# Mutations in a minibinder against an archaeal CopG family regulator

The target is a CopG family transcriptional regulator from Candidatus Bathyarchaeota archaeon.

Target sequence: MAHSLTELMFEVEKAEPARVLSETRTIRLEGDILLKLEELANQENVSISFIINKALRRHVEWEIYAEKFGFMMAFTSKMRRIFESLTDAEARELGSQSAENEYSEFINFWFKKIDFDTTVKALELLGSEYARSFKFEHSFDGSMHTIIFKHDRGPRTSAYYAEMAKVLFNRLNLKVDTVESDQQVTITVRN

Starting binder, 64 residues: GVEFRIPPSMSDEETAEALYRAYVRSDDPEVRAEGLRVFARFMRERNKILVSRGGKYFLEPRPQ

This is the structural model for those sequences.
Amino acid sequence: MAHSLTELMFEVEKAEPARVLSETRTIRLEGDILLKLEELANQENVSISFIINKALRRHVEWEIYAEKFGFMMAFTSKMRRIFESLTDAEARELGSQSAENEYSEFINFWFKKIDFDTTVKALELLGSEYARSFKFEHSFDGSMHTIIFKHDRGPRTSAYYAEMAKVLFNRLNLKVDTVESDQQVTITVRN
Amino acid sequence: GVEFRIPPSMSDEETAEALYRAYVRSDDPEVRAEGLRVFARFMRERNKILVSRGGKYFLEPRPQ
Repeated sequence: MAHSLTELMFEVEKAEPARVLSETRTIRLEGDILLKLEELANQENVSISFIINKALRRHVEWEIYAEKFGFMMAFTSKMRRIFESLTDAEARELGSQSAENEYSEFINFWFKKIDFDTTVKALELLGSEYARSFKFEHSFDGSMHTIIFKHDRGPRTSAYYAEMAKVLFNRLNLKVDTVESDQQVTITVRN
Repeated sequence: GVEFRIPPSMSDEETAEALYRAYVRSDDPEVRAEGLRVFARFMRERNKILVSRGGKYFLEPRPQ
């Protein structure tokens, strides 16, 4: 008979990030920029302040680091055509090489160490509205981590991501399995 | 020592996130082992899994 009377002691921290007090500062905006911001705020039905803060947050959290690391923009349709030109084996080889080089360097650059938590955080960042590489989801059921990439670039891109993920987690000595479809990779990692 | 309980006002989602962050991901092997056991029981009792999406946590039905 399982007893549920054992209480788990733990400190419960508020699920909120550290609060940052807002402040007001007066700045002078160039007139053409202000007009564009007003038009955008009207189109999106938000305040100009919301637009400005969102842009500044993207800049300080992403753009300054992405530029330094060496990210570039590319057409989604072009990337799709490039991956469609690869064989399955070529896509997987590229995935392996990227994991050993670009992704490992990215994880260390951004999070200062390479372990399970920082690897997952890096993949989440790549799936964020900043990097927009794919849609990202992570779940944990108590024994198995499930990570899902959803994208729009076809089965060779899925093969690329699957192999990349295998290499990243295998290098951490974690058992990993993948399931691929045309637009999705499901990655399972045993805890 | 005084034992602390999970506050009664915490939702299941808040509780699951707290267990995950504080215990399942603990650097202390003994805390982690106990945390995993409690977390797994919490999930099984509710037939749920913990999902992180867009930087937020949700409890969702266990996939079939």

The structures and binding effects described here may be plausible, but all are computed and none is measured.

(1) A40R ranks far higher than the starting design. The alanine, in the binder's second helix, only grazes G142 in a target loop, whereas arginine lies against that glycine and hydrogen bonds to its backbone. Glycine leaves the main chain accessible, which probably suits a long side chain with a hydrogen bond donor at its tip. Although binder S52 loses its packing against target H138, this variant becomes the parent, the design on which further mutations are made.

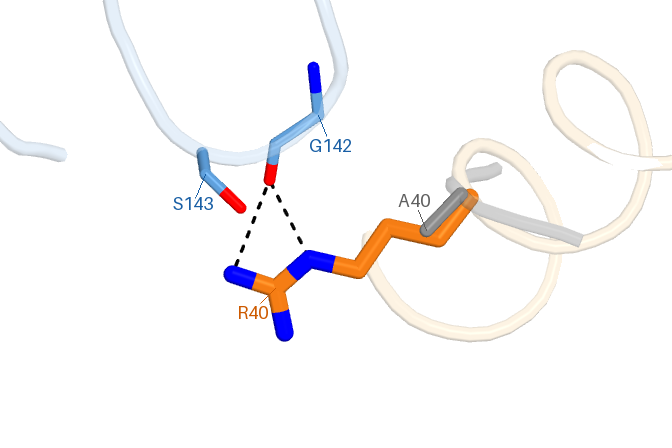
A40R beside target G142 and S143, with the old side chain in gray, the new one in orange and target residues in blue. In every panel, a dashed line is a polar contact in that particular model; a bond that most other predictions lack is treated as absent in the text.

(2) L50M reduces predicted binding. Position 50, in the binder's first strand, makes a main-chain hydrogen bond to target F140 with either residue. Elsewhere, the backbone of binder G55 gains a hydrogen bond to target E124, and binder Y23 loses its packing against target L8. These changes offer no clear explanation, and the parent keeps its leucine.

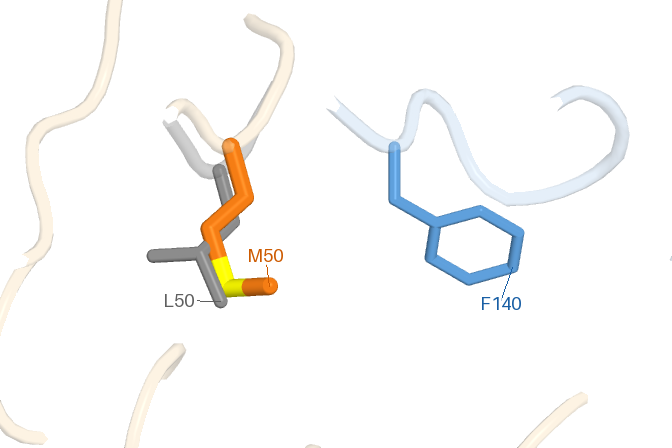
L50M with target F140.

(3) L50A+S52R is expected to be a stronger binder. Both first-strand positions keep their main-chain hydrogen bonds, to target F140 and H138 respectively. Unlike serine, R52 also reaches E124 on a target helix, resting against it and forming a salt bridge. The binder settles differently: its Y23 trades target L8 for F140, its E60 moves away from the similarly charged target E137, and its R25 leaves target F116 and nears the positive K121. The salt bridge is a plausible source of the gain, though this variant alone cannot separate the mutations. Both are carried forward.

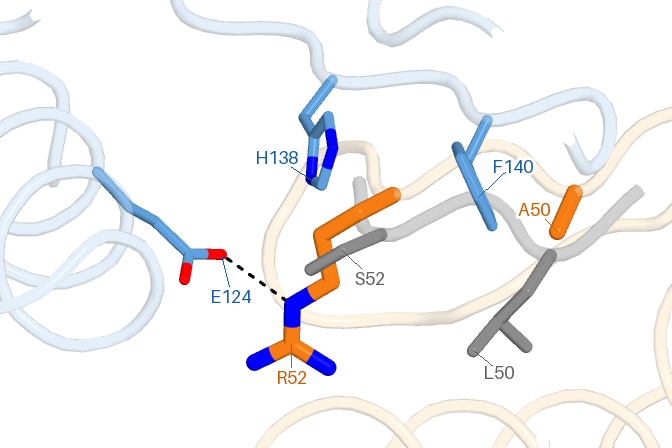
L50A+S52R with target E124, H138 and F140.

(4) With E3G, predicted binding is essentially unchanged. The glutamate, in the binder's N-terminal loop, only brushes target L5, and glycine makes equally marginal contact with target L8 and F10. The binder repositions so that its F4 and V31 meet target F10, without evident benefit. The mutation is not kept.

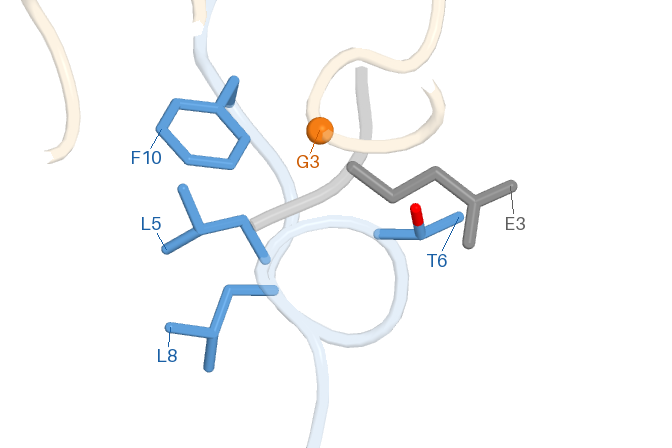
E3G with target L5, T6, L8 and F10.

(5) R40S ranks lower than the parent. Serine still hydrogen bonds to the backbone of target G142 but no longer packs against that residue, and binder E17 comes near the similarly charged target E16. Together with the result for alanine, this suggests that arginine's length matters and that the hydrogen bond alone is insufficient. R40 stays.

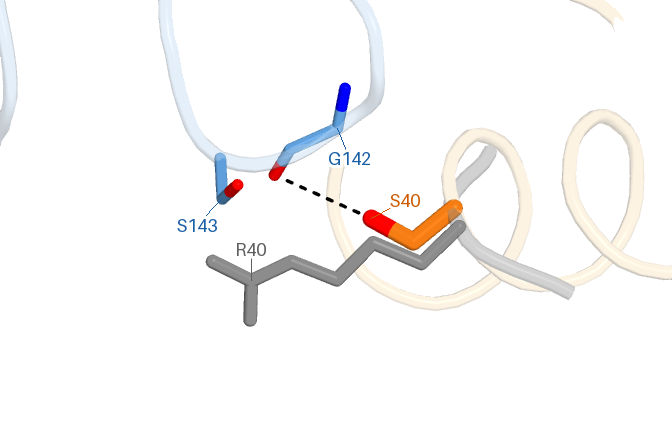
R40S with target G142 and S143.

(6) V24Y+G55P is expected to be a much weaker binder. In the binder's first helix, valine rests against target D117, while tyrosine instead contacts target F116 and H145 and hydrogen bonds to H145 and N191. In the loop after the first strand, proline loses glycine's faint contact with target E124. Binder Y23 gains packing with target N191, and binder R62 a salt bridge with target D141, so the contacts do not account for the drop. Proline may strain the loop, or tyrosine may be too bulky. Neither is adopted.

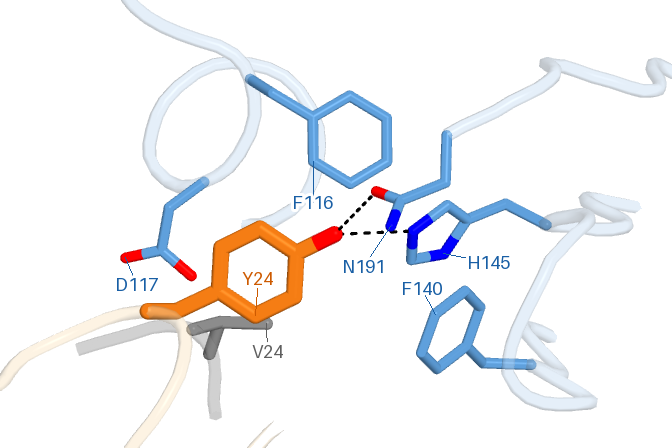
V24Y with target F116, D117, F140, H145 and N191.

(7) A50G+G55D ranks far worse. G50 preserves the main-chain bond to target F140, but D55 lacks glycine's slight contact with target E124, and the salt bridge from binder R52 to E124 disappears. An aspartate near this acidic site could disturb the pairing, while glycine could loosen the binder's strand. The two effects cannot be separated, and the parent is retained.

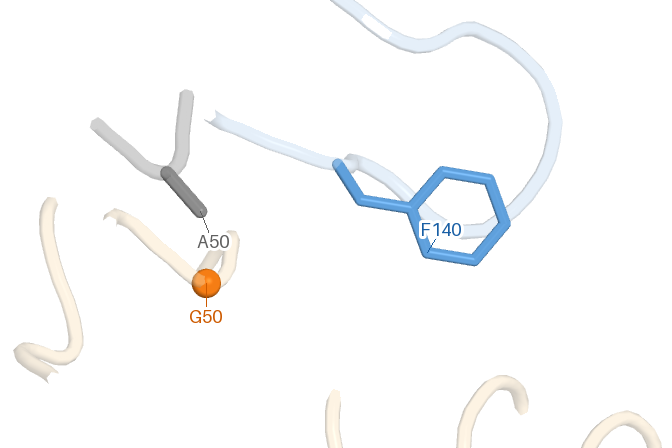
A50G with target F140.

(8) Predicted binding is reduced by P7W. The proline, in the binder's N-terminal loop, sits against target M9, whereas tryptophan finds no lasting partner and the binder changes position. Losing proline's contact or its rigidity may be responsible, so the larger hydrophobic surface brings no advantage. P7 remains.

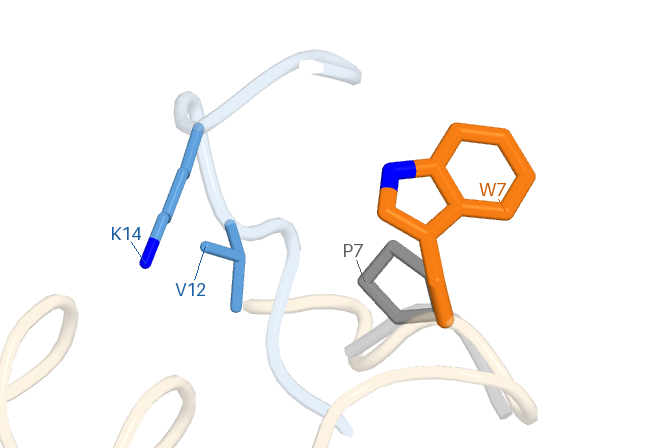
P7W with target V12 and K14, the old binder superimposed on the new pose.

(9) Y23W ranks worse than the parent. This first-helix tyrosine lies against target F140 and hydrogen bonds to target N191. Tryptophan contacts F140, H145 and N191 but loses the hydrogen bond. New main-chain bonds from binder E3 and R5 to target M1 and H3, and packing of binder M10 against target L5, do not compensate. The site appears to favor a ring with a hydroxyl over a larger ring, and tyrosine is kept.

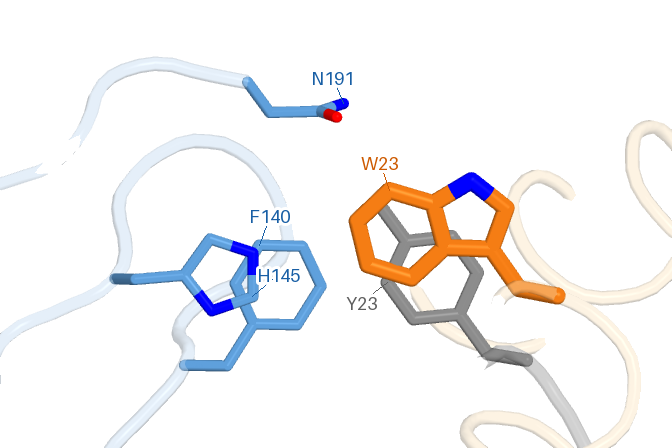
Y23W with target F140, H145 and N191.

(10) A22S leaves predicted binding about where it was. The alanine, in the binder's first helix, has only a glancing contact with target V12, and serine has no consistent contact. Little seems to depend on which small residue sits here, and the parent is unchanged.

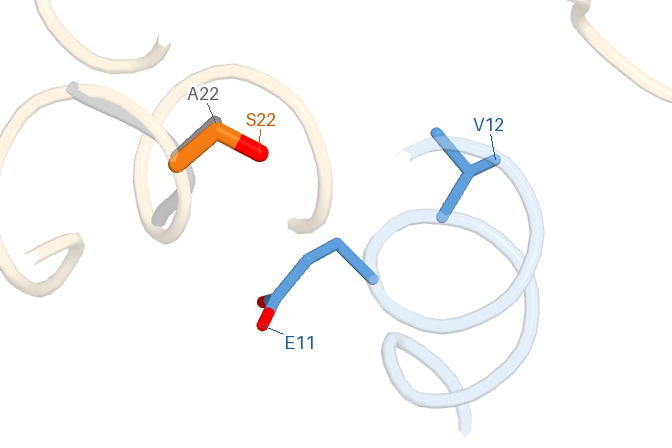
A22S with target E11 and V12.

(11) E17H+L19F ranks about level with the parent. Neither first-helix position engages the target beforehand. Afterward, H17 just reaches target E16, F19 remains out of steady contact, and binder R53 gains packing against target E137. The pair is tolerated, consistent with both positions lying outside the main interface, but is not carried forward.

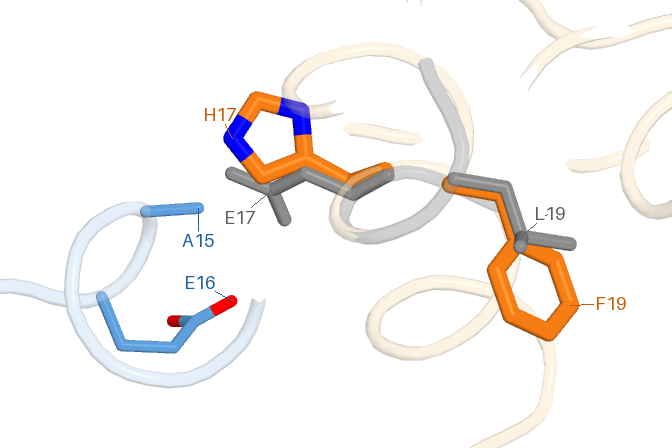
E17H+L19F with target A15 and E16.

(12) For R5L, no real change in binding is predicted. Arginine in the binder's N-terminal loop lies along target M9, which leucine scarcely reaches. Neither that contact nor the positive charge appears important, and R5 is left in place.

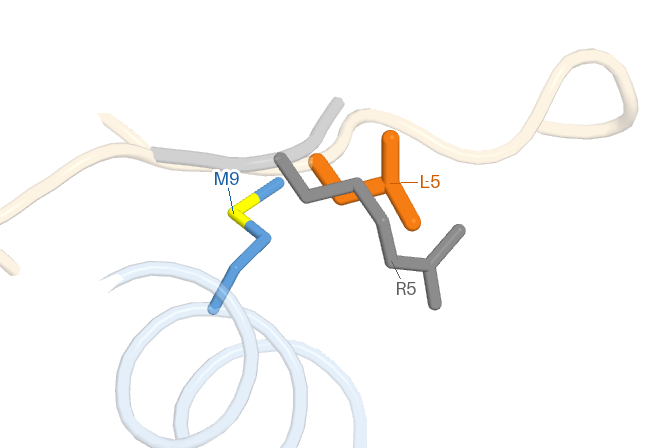
R5L with target M9.

(13) L19E ranks far lower. The leucine has no persistent target contact, yet with glutamate the complex cannot be modelled with confidence. Because phenylalanine is tolerated here alongside E17H, a reasonable inference is that position 19 needs a hydrophobic side chain to support the binder's own fold, where a buried charge would be costly. The mutation is discarded.

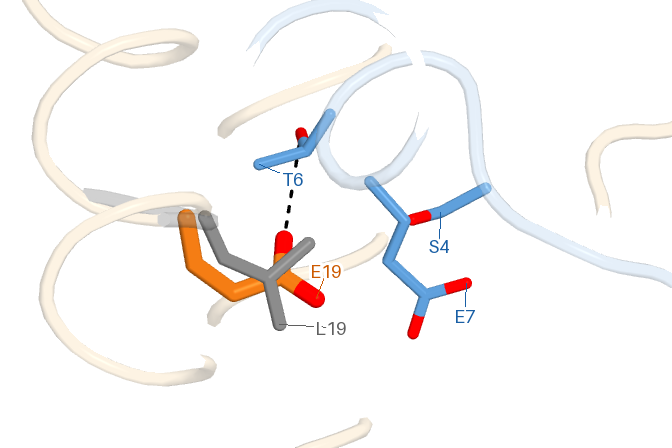
L19E with target S4, T6 and E7.

(14) V2L has no appreciable effect on rank. The valine, near the binder's N terminus, makes no stable contact, and the longer leucine merely skims target M1 and H3. Such peripheral contacts seem to add little, and the parent stands.

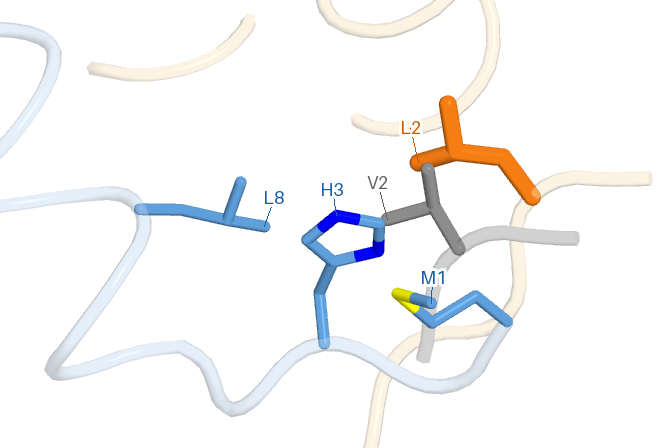
V2L with target M1, H3 and L8.

(15) Y20F+R52K greatly reduces predicted binding. In the binder's first helix, F20 keeps tyrosine's packing against target F140 and H145 and adds H138. K52 retains arginine's packing and salt bridge with target E124 and its main-chain bond to H138. Binder E3 and M10 also gain contacts with target A2 and L5. The contacts leave the loss unexplained: the tyrosine hydroxyl, arginine's broader charged group, or both may matter. Neither substitution is kept.

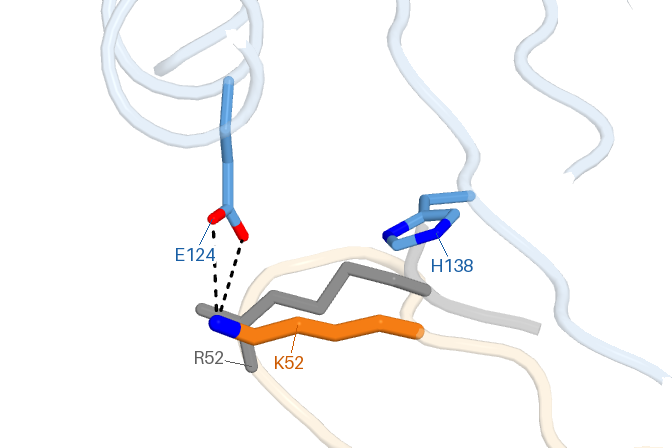
R52K with target E124 and H138.

(16) A50L, which restores the original leucine, improves predicted binding. The main-chain bond to target F140 persists while the binder adjusts its position, and the side chain gains no target contact. Leucine is thus preferred to both alanine and methionine, perhaps because its branched shape supports the binder's strand better. This variant differs from the A40R design only by S52R, so the gain in variant 3 can now be assigned to that arginine. It becomes the parent.

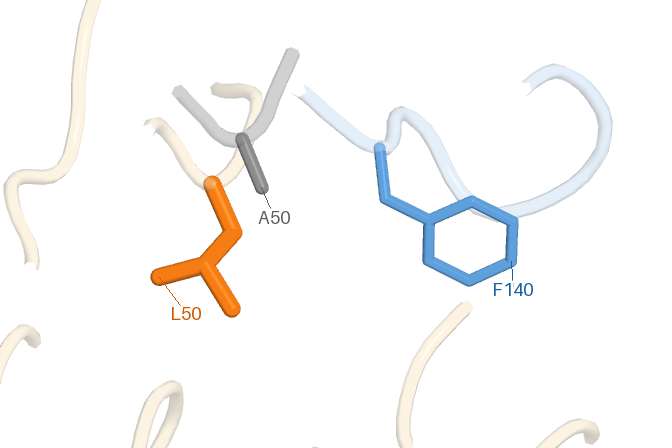
A50L with target F140.

(17) I6F+V24A ranks higher than the parent. Position 6, in the binder's N-terminal loop, has no sustained target contact with either residue. Position 24 exchanges a slight contact with target F140 for an equally slight one with D117. The clearer change is at neighboring binder Y23, which gains hydrogen bonds to target H145 and N191 and packs against N191. Alanine may give that tyrosine room to settle, although a contribution from F6 cannot be excluded. Both mutations are kept.

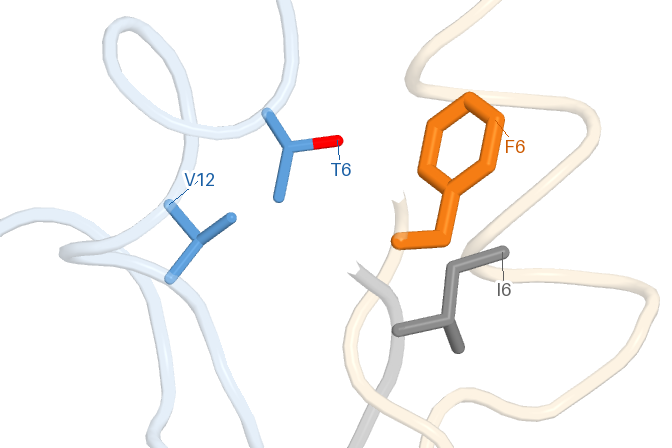
I6F with target T6 and V12.

The best design overall is variant 17, which carries I6F+V24A+A40R+S52R. It ranks far higher than the starting design, and its interface is predicted with confidence.

Final binder: GVEFRFPPSMSDEETAEALYRAYARSDDPEVRAEGLRVFRRFMRERNKILVRRGGKYFLEPRPQ

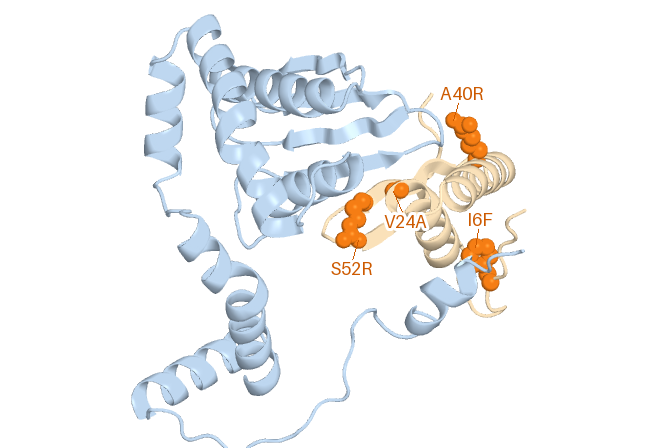
The final complex, with the target in pale blue, the binder in pale orange and side chains that differ from the start as orange spheres.

The predictions favor a binder that pairs a strand with target residues 137 to 140 and covers F140 with hydrophobic side chains. Binder L50 and R52 supply main-chain bonds to target F140 and H138, while binder V51 lies against target E137 and S139, and binder I49 against target D141. Binder Y20, Y23, L36 and F39 surround F140, with Y20 also reaching target H138 and H145. Tyrosine is favored at position 23, where it hydrogen bonds to target H145 and N191, and leucine is the best residue tried at position 50.

Around this center, the predictions favor long, positive side chains. Binder R40 packs and hydrogen bonds at target G142, and binder R52 forms a salt bridge with target E124, and each outranks the smaller residues tried in its place. Binder R25, R53 and R62 pair with target D117, E137 and D141, respectively, though their individual value is untested.

The predictions disfavor a short side chain at binder position 40, tryptophan at 7 or 23, methionine or alanine at 50, and an acidic residue at 19. Keeping Y20, R52 and G55 and a small residue at 24 is prudent, although the evidence against F20, K52, Y24 and replacements of G55 comes only from paired mutations. Added contacts with the target's N-terminal segment bring no predicted benefit in these variants.